Biochemist: Tail protein X from Aliarcobacter presents a helical surface that mixes charged, amide and aromatic side chains. An antibody Fv must cover the greasy parts while replacing the water around the polar ones.

The target sequence is: MFKYTVTQNTTLDKVIYQFYKNLDDFKVILEANPLLKNKVILEVGDVVNLPILEKKQEVKVKRLWD

The starting Fv is: VH: EVQLVESGGGLVQPGGSLRLSCATSGYTSNSYVLHWVRQAPGKGLEWVASIFALEGDTNYNQRFKGRFTISLDKSKRTAYLQMNSLRAEDTAVYYCASDKDGTMYYWGQGTLVTVSS VL: DIQMTQSPSSLSASVGDRVTITCRASQSVSLFGEDYLHWYQQKPGKAPKVLISYADELESGVPSRFSGSGSGTDFTLTISSLQPEDFATYYCQHDTLDIVTFGQGTKVEIK

Structure prediction before any mutation:
């Protein structure tokens, strides 16, 4: 489990993308951050939990638009 | 094969507006962000804007001070760059790019915008 | 704002020479224990191509004569034995949560 303390205003998807280099598990990460669930903008001092994720065995083709 | 094709470039007068399109096709799994990057003749690369397709969150280069807007039309699998109040210094080739593993891996061929002075 | 300054702005070298290009960031580009600094190659009339990601990770299909090093604010791209096809402009690029910045570029010419 990695914990990131926000240092400048941002959004959860940008933090997730920066850390994981993808957004495949956005919902799982959102569930790990119940205190952030309803925040549109993350502010300085907010803490983001970034769990270590196992890759799913299912092979999926994901598109930019799906 | 992932393909990005820019269009909508051309000659425009100073103060005018232009909308660029980036049509995407092919295999795009592992892409989450679309970017616009420009290059003035004989100059370096300059990032313009990015958009995250999942939530629609955007980032802009502040040099353009709200003159440029990035957007998506998911039904057409197309991104746009709306450029307003154009100036001679906006003359450039405009590229769209999308990500792989956090880098700008996929690029289009670019579309030329000329703002005549 | 993070500024990315490359040195030199241009260079000429012979086939077989070792070439080094530096990139200096005005602030640390490290986040999550990684350096978010990437190197791109652009040949005339073509779109850029990623060579090296995260300071030192060579992209698939890129010749092993290319390498990257550095951390924090100071980074180097090295071409161990310059080839004629390496005639191009090279850019470093930083990305963080809200800002993408390219260096001004380094033009490599073959003598």
């Amino acid at each position: 489990m990695f914990k990131y303390t926000v240092t400048q205003n941002t959004t959860l998807d940008k933090v997730i993308y920066q850390f994981y280099k993808n957004l495949d598990d956005f919902k799982v990460i959102l569930e790990a951050n119940p205190l952030l669930k309803n925040k549109v903008i993350l502010e300085v001092g907010d803490v983001v939990n970034l769990p270590i994720l196992e890759k799913k065995q299912e092979v999926k083709v994901k598109r930019l638009w799906d | 094969e992932v393909q990005l094709v820019e269009s909508g470039g051309g000659l425009v007068q100073p103060g005018g507006s232009l909308r660029l399109s980036c049509a995407t096709s092919g295999y795009t799994s592992n892409s989450y962000v679309l970017h616009w990057v420009r290059q003035a003749p004989g100059k370096g690369l300059e990032w313009v804007a990015s958009i995250f397709a999942l939530e629609g969150d955007t980032n802009y280069n502040q040099r353009f001070k709200g003159r440029f807007t990035i957007s998506l039309d998911k039904s057409k699998r197309t991104a746009y760059l709306q450029m307003n109040s154009l100036r001679a210094e906006d003359t450039a080739v405009y590229y769209c790019a999308s990500d792989k593993d956090g880098t700008m891996y996929y690029w289009g061929q670019g579309t030329l915008v000329t703002v005549s002075s | 704002d993070i500024q990315m300054t490359q040195s030199p702005s241009s260079l000429s070298a012979s086939v077989g020479d070792r070439v080094t290009i530096t990139c200096r960031a005005s602030q640390s580009v490290s986040l999550f224990g990684e350096d978010y600094l990437h190197w791109y190659q652009q040949k005339p009339g073509k779109a850029p191509k990623v060579l090296i990601s995260y300071a030192d990770e060579l992209e698939s299909g890129v010749p092993s004569r290319f390498s990257g090093s550095g951390s924090g604010t100071d980074f180097t791209l090295t071409i161990s034995s310059l080839q004629p096809e390496d005639f191009a402009t090279y850019y470093c690029q930083h990305d963080t949560l809200d800002i993408v910045t390219f260096g001004q570029g380094t033009k490599v010419e073959i003598k």

Structural biologist: The structures and binding effects here are calculated and would need testing at the bench. Numbering is sequential along each chain, and each trial is compared with the parent, the best design so far.

Biochemist: Tell me plainly whether heavy-chain Y32H/D57R helps or harms binding.

Structural biologist: It is predicted to harm. His32 still packs on target Tyr17, Asn22 and Leu23 but loses the tyrosine's hydrogen bond to Asp24. Arg57 turns a like-charge approach to target Asp13 into a salt bridge, yet several contacts with target Lys14 disappear, perhaps because two positive charges now sit close. Neither replacement can be blamed separately.

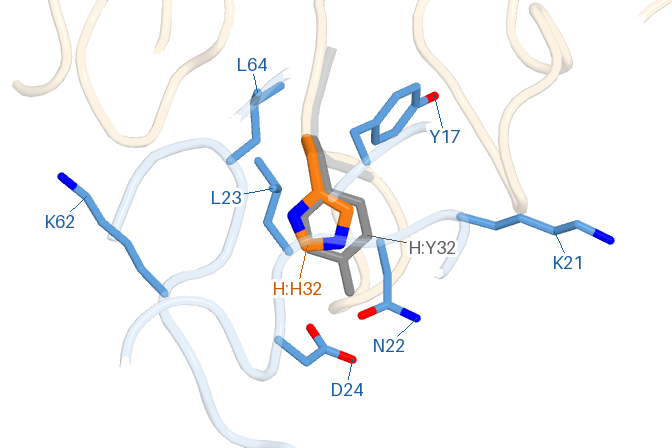
Heavy-chain Y32H near target Tyr17, Asn22, Leu23 and Asp24, with the old side chain gray, the new orange and the target blue. Only one of the repeated predictions is pictured each time, with dashes for its possible hydrogen bonds; a bond that most other predictions lack is treated as absent in the text.

Biochemist: Heavy-chain L54A would impair recognition. True?

Structural biologist: True, in the model. Leu54 packs on target Leu23 and Phe26, while alanine makes no steady contact, and neighbouring heavy-chain Glu55 loses Phe26 too. A methyl group seems too short to cover this hydrophobic patch.

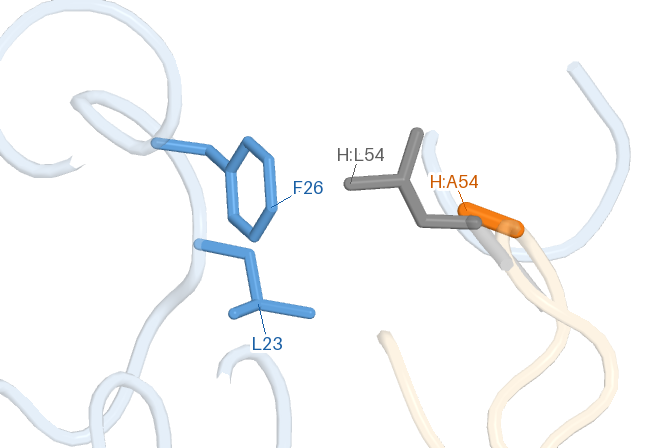
Heavy-chain L54A beside target Leu23 and Phe26.

Biochemist: Is heavy-chain D57S with light-chain T96N expected to enhance or reduce affinity?

Structural biologist: Expected to enhance it, so this becomes the parent. Asp57 sits near the like charge of target Asp13, whereas Ser57 hydrogen-bonds to Asp13 and Thr11 and packs on Lys14. Light-chain position 96 only grazes target Gln18 either way. Relieved repulsion is plausible, but the replacements are not tested apart.

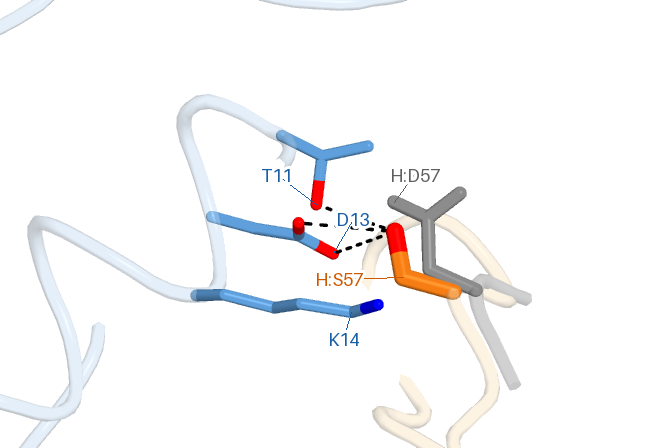
Heavy-chain D57S among target Thr11, Asp13 and Lys14.

Biochemist: Identify the impact of heavy-chain D99W on binding strength.

Structural biologist: Predicted strength drops sharply. Asp99, in CDR-H3, hydrogen-bonds to target Tyr17, whereas tryptophan only packs against it. The pose shifts, parting heavy-chain Tyr32 from Tyr17 and heavy-chain Thr24 from target Trp65. A bulky ring is apparently a poor substitute for a compact acceptor.

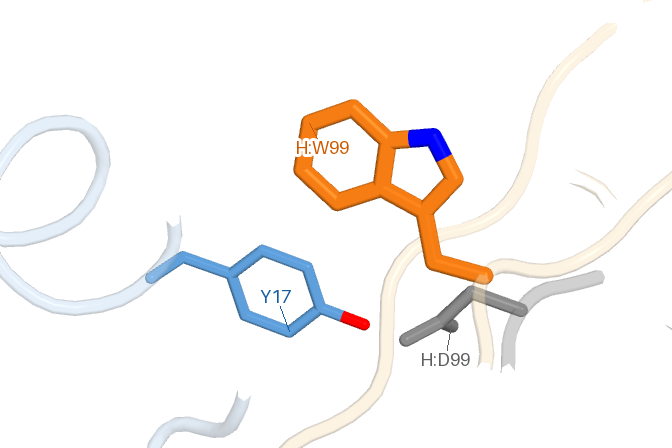
Heavy-chain D99W against target Tyr17.

Biochemist: Does light-chain D98H help or harm?

Structural biologist: It is predicted to help, and is carried forward. In this parent Asp98 has already lost its starting salt bridge to target Lys14 and only brushes Gln8. Histidine packs on that glutamine, probably offering a broader surface, and light-chain Phe32 regains contact with target Leu50.

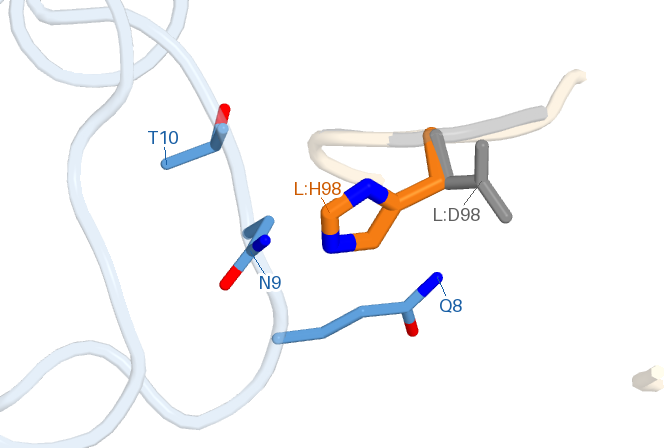
Light-chain D98H beside target Gln8, Asn9 and Thr10.

Biochemist: Heavy-chain L54D with light-chain F32L would impair recognition. True?

Structural biologist: True, and severely: the prediction no longer settles on a binding mode. Aspartate puts charge where leucine covers target Leu23 and Phe26. Light-chain Phe32 spans target Phe2, Tyr4, Gln18, Phe19 and Leu50, a patch that leucine may fill poorly. Either could be responsible.

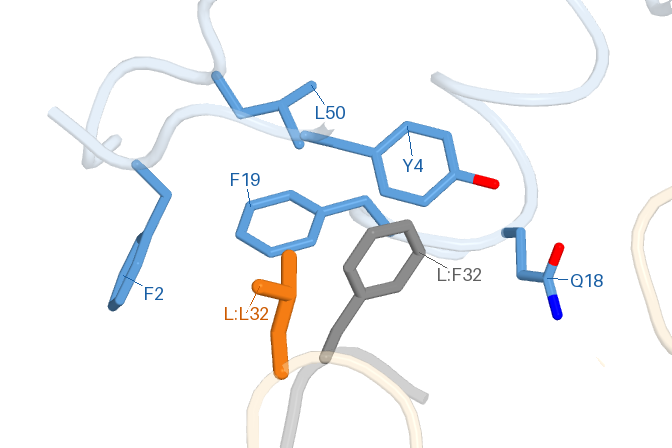
Light-chain F32L with target Phe2, Tyr4, Gln18, Phe19 and Leu50.

Biochemist: Is heavy-chain F52G with light-chain F32I expected to raise or lower affinity?

Structural biologist: Expected to lower it greatly, with no reliable placement of the Fv. Glycine removes the ring lying against target Lys14 and Tyr17, and isoleucine removes the one in the target's aromatic patch. Lost packing is the likely cause, though I cannot apportion it.

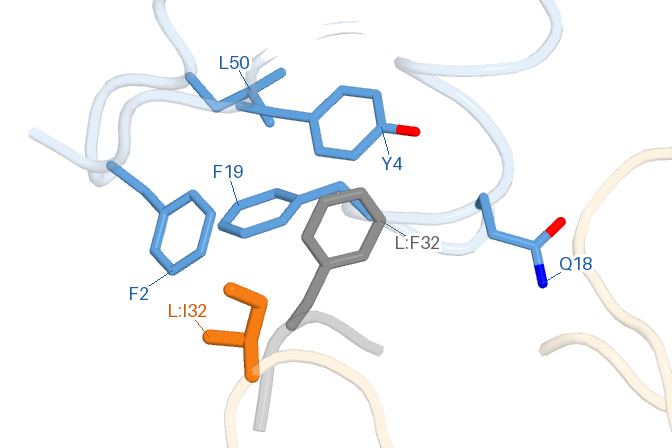
Light-chain F32I, laid onto the parent's pose, with target Phe2, Tyr4, Gln18, Phe19 and Leu50.

Biochemist: What does heavy-chain D99R with light-chain L97V do to binding strength?

Structural biologist: Computed strength falls steeply, and the docking becomes uncertain. Arginine puts a long, positive donor in place of the acceptor for target Tyr17. Valine shortens a leucine that reaches target Tyr4, Lys14, Val15 and Gln18. Both may contribute.

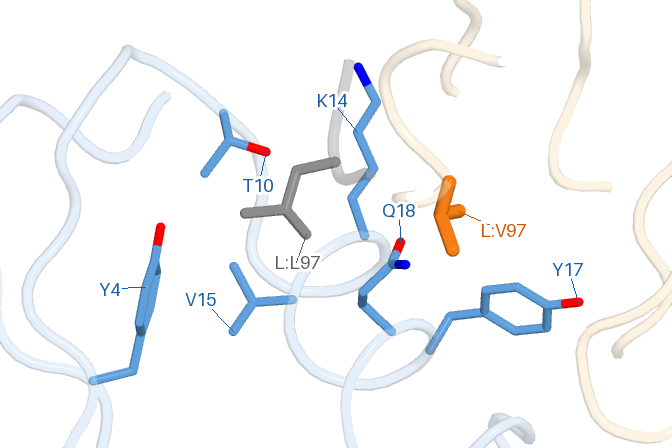
Light-chain L97V, laid onto the parent's pose, near target Tyr4, Lys14, Val15 and Gln18.

Biochemist: Plainly, does light-chain L31F/D95E help or harm?

Structural biologist: It harms badly in the prediction, leaving no trustworthy complex. Leu31 just skims target Tyr4 and Gln18, while Asp95 hydrogen-bonds to Gln18. The larger ring may crowd the site, or glutamate's extra carbon may misplace that bond.

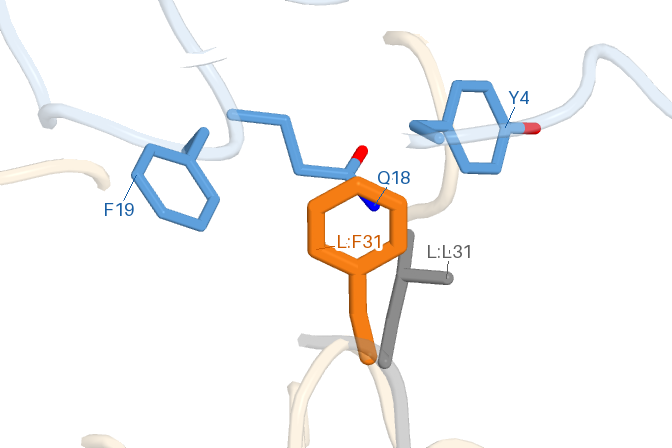
Light-chain L31F near target Tyr4, Gln18 and Phe19.

Biochemist: Light-chain L31V alone would impair recognition. True?

Structural biologist: True, and the modelled loss is large. Valine still grazes target Gln18, so its own contacts explain little. Elsewhere, light-chain Asp95 loses its hydrogen bond to target Gln18, and heavy-chain Ser57 its bond to target Thr11. Branching next to the backbone might disturb CDR-L1.

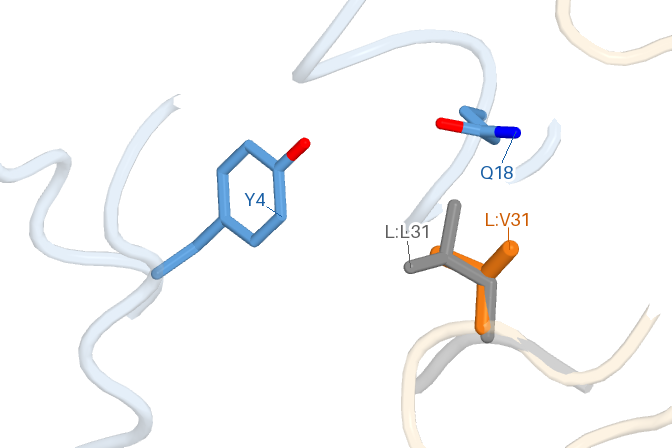
Light-chain L31V near target Tyr4 and Gln18.

Biochemist: Is heavy-chain V33L expected to be affinity-enhancing or affinity-reducing?

Structural biologist: Expected to be strongly reducing. Both residues pack on target Tyr17, but with leucine, heavy-chain Leu54 and Glu55 lose target Phe26, and Glu55 approaches the like charge of target Asp13. I infer a snug space where one more carbon displaces the neighbours.

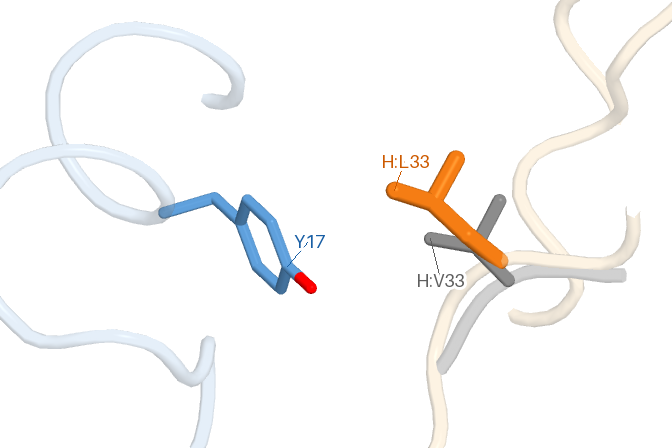
Heavy-chain V33L against target Tyr17, with the old binder laid onto the new pose.

Biochemist: Identify the impact of light-chain Y54Q.

Structural biologist: Predicted binding strength is essentially unaffected, and the parent stays. Glutamine packs on target Lys21 as tyrosine does, suggesting this contact needs no ring.

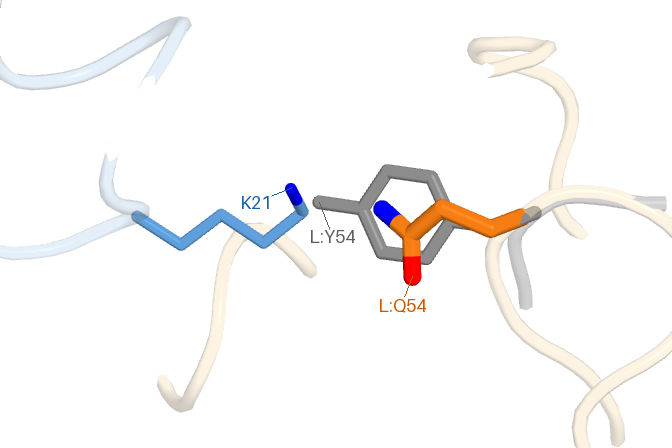
Light-chain Y54Q beside target Lys21.

Biochemist: Tell me whether light-chain Y36I helps or harms.

Structural biologist: It is predicted to harm greatly, and no dependable arrangement emerges. Tyr36 packs on target Gln18 and hydrogen-bonds to its backbone. Isoleucine has neither the reach nor the hydroxyl, which probably explains the loss.

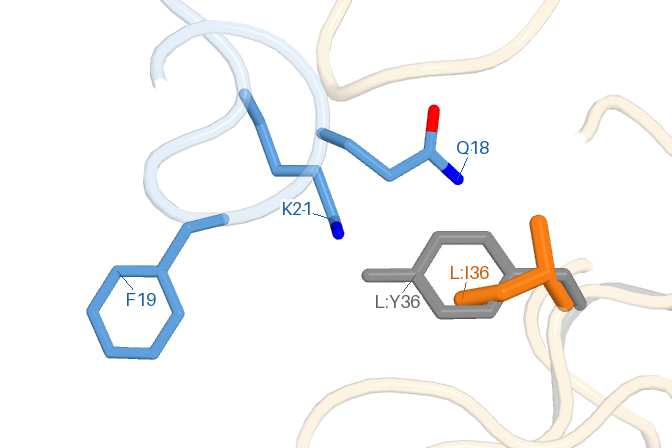
Light-chain Y36I near target Gln18, Phe19 and Lys21.

Biochemist: Heavy-chain Y32S with light-chain L31Q would impair recognition. True?

Structural biologist: Not true; predicted recognition improves, and this becomes the parent. Ser32 gives up the tyrosine's contacts with target Asn22, Asp24 and Arg63, but keeps Tyr17 and Leu23 and hydrogen-bonds to the Leu23 backbone. That short link may be worth more than the lost surface. Gln31, like leucine, hardly meets target Tyr4 and Gln18. This trial alone cannot divide the credit.

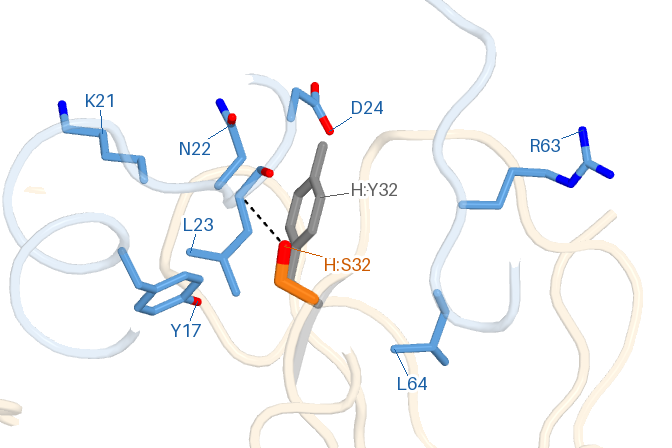
Heavy-chain Y32S near target Tyr17, Asn22, Leu23, Asp24 and Arg63.

Biochemist: Is the light-chain reversion Q31L expected to enhance or reduce affinity?

Structural biologist: Expected to do neither, so Gln31 stays. Both side chains make only glancing contact with target Tyr4 and Gln18. This points to heavy-chain Ser32 as the source of the preceding gain.

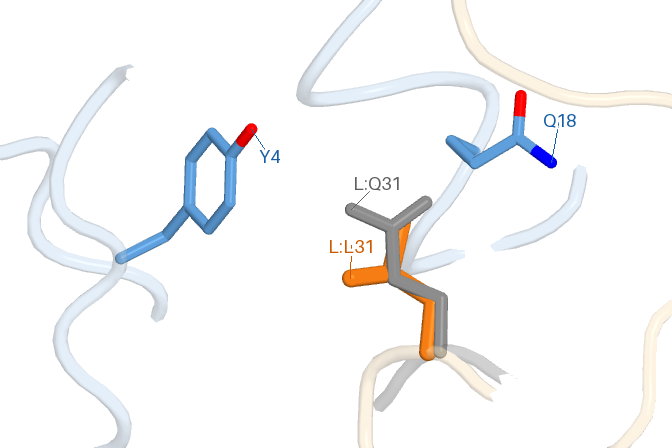
Light-chain Q31L near target Tyr4 and Gln18.

Biochemist: How does light-chain Q31L/H98N affect binding strength?

Structural biologist: Computed strength decreases. Leu31 now packs on target Gln18, while Asn98 touches target Lys14 in place of histidine's Gln8. Since Q31L alone is neutral, H98N is the likely cause, consistent with a ring suiting this spot better than asparagine or aspartate.

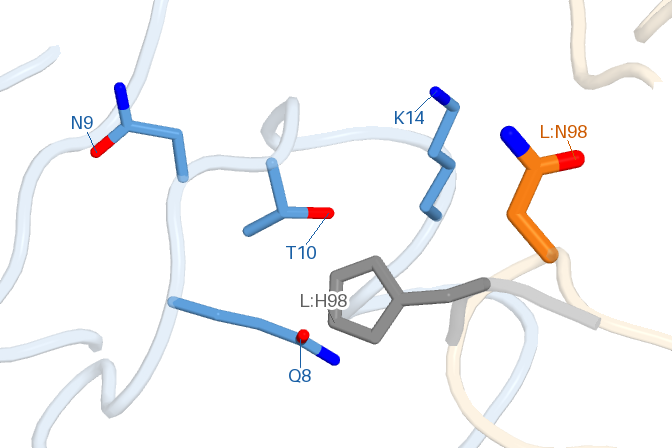
Light-chain H98N near target Gln8, Asn9, Thr10 and Lys14.

Biochemist: Which design comes out best overall?

Structural biologist: The one carrying heavy-chain Y32S/D57S and light-chain L31Q/T96N/D98H. It is predicted to bind far better than the start, with a confidently modelled interface.

Its sequence is: VH: EVQLVESGGGLVQPGGSLRLSCATSGYTSNSSVLHWVRQAPGKGLEWVASIFALEGSTNYNQRFKGRFTISLDKSKRTAYLQMNSLRAEDTAVYYCASDKDGTMYYWGQGTLVTVSS VL: DIQMTQSPSSLSASVGDRVTITCRASQSVSQFGEDYLHWYQQKPGKAPKVLISYADELESGVPSRFSGSGSGTDFTLTISSLQPEDFATYYCQHDNLHIVTFGQGTKVEIK

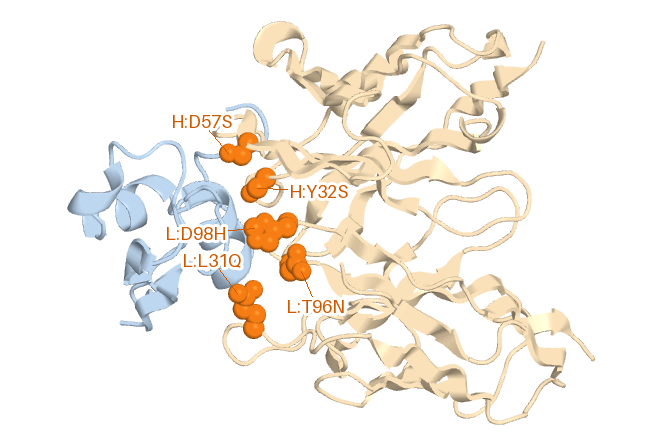
The final complex, with the target pale blue, the binder pale orange and side chains that differ from the start as orange spheres.

Biochemist: So what does this target want from a binder?

Structural biologist: The predictions favor a close fit around target Tyr17 and Gln18. Heavy-chain Val33, Phe52 and Asp99 surround the tyrosine, with the aspartate accepting a hydrogen bond, while light-chain Tyr36, Asp95 and Leu97 hold the glutamine. On the flanks, heavy-chain Leu54 covers one hydrophobic patch and light-chain Phe32 the other. The evidence for heavy-chain Phe52 and light-chain Phe32, Asp95 and Leu97 comes only from paired replacements.

They also favor small hydroxyl side chains at heavy-chain 32 and probably 57, facing the target's Leu23 backbone and Asp13, and histidine at light-chain 98 against target Gln8. Light-chain 54 tolerates glutamine, and light-chain 31 takes leucine or glutamine but fares badly with valine. They argue against extra bulk at heavy-chain 33 or 99, trimming heavy-chain Leu54, and giving up the hydrogen-bonding ring of light-chain Tyr36.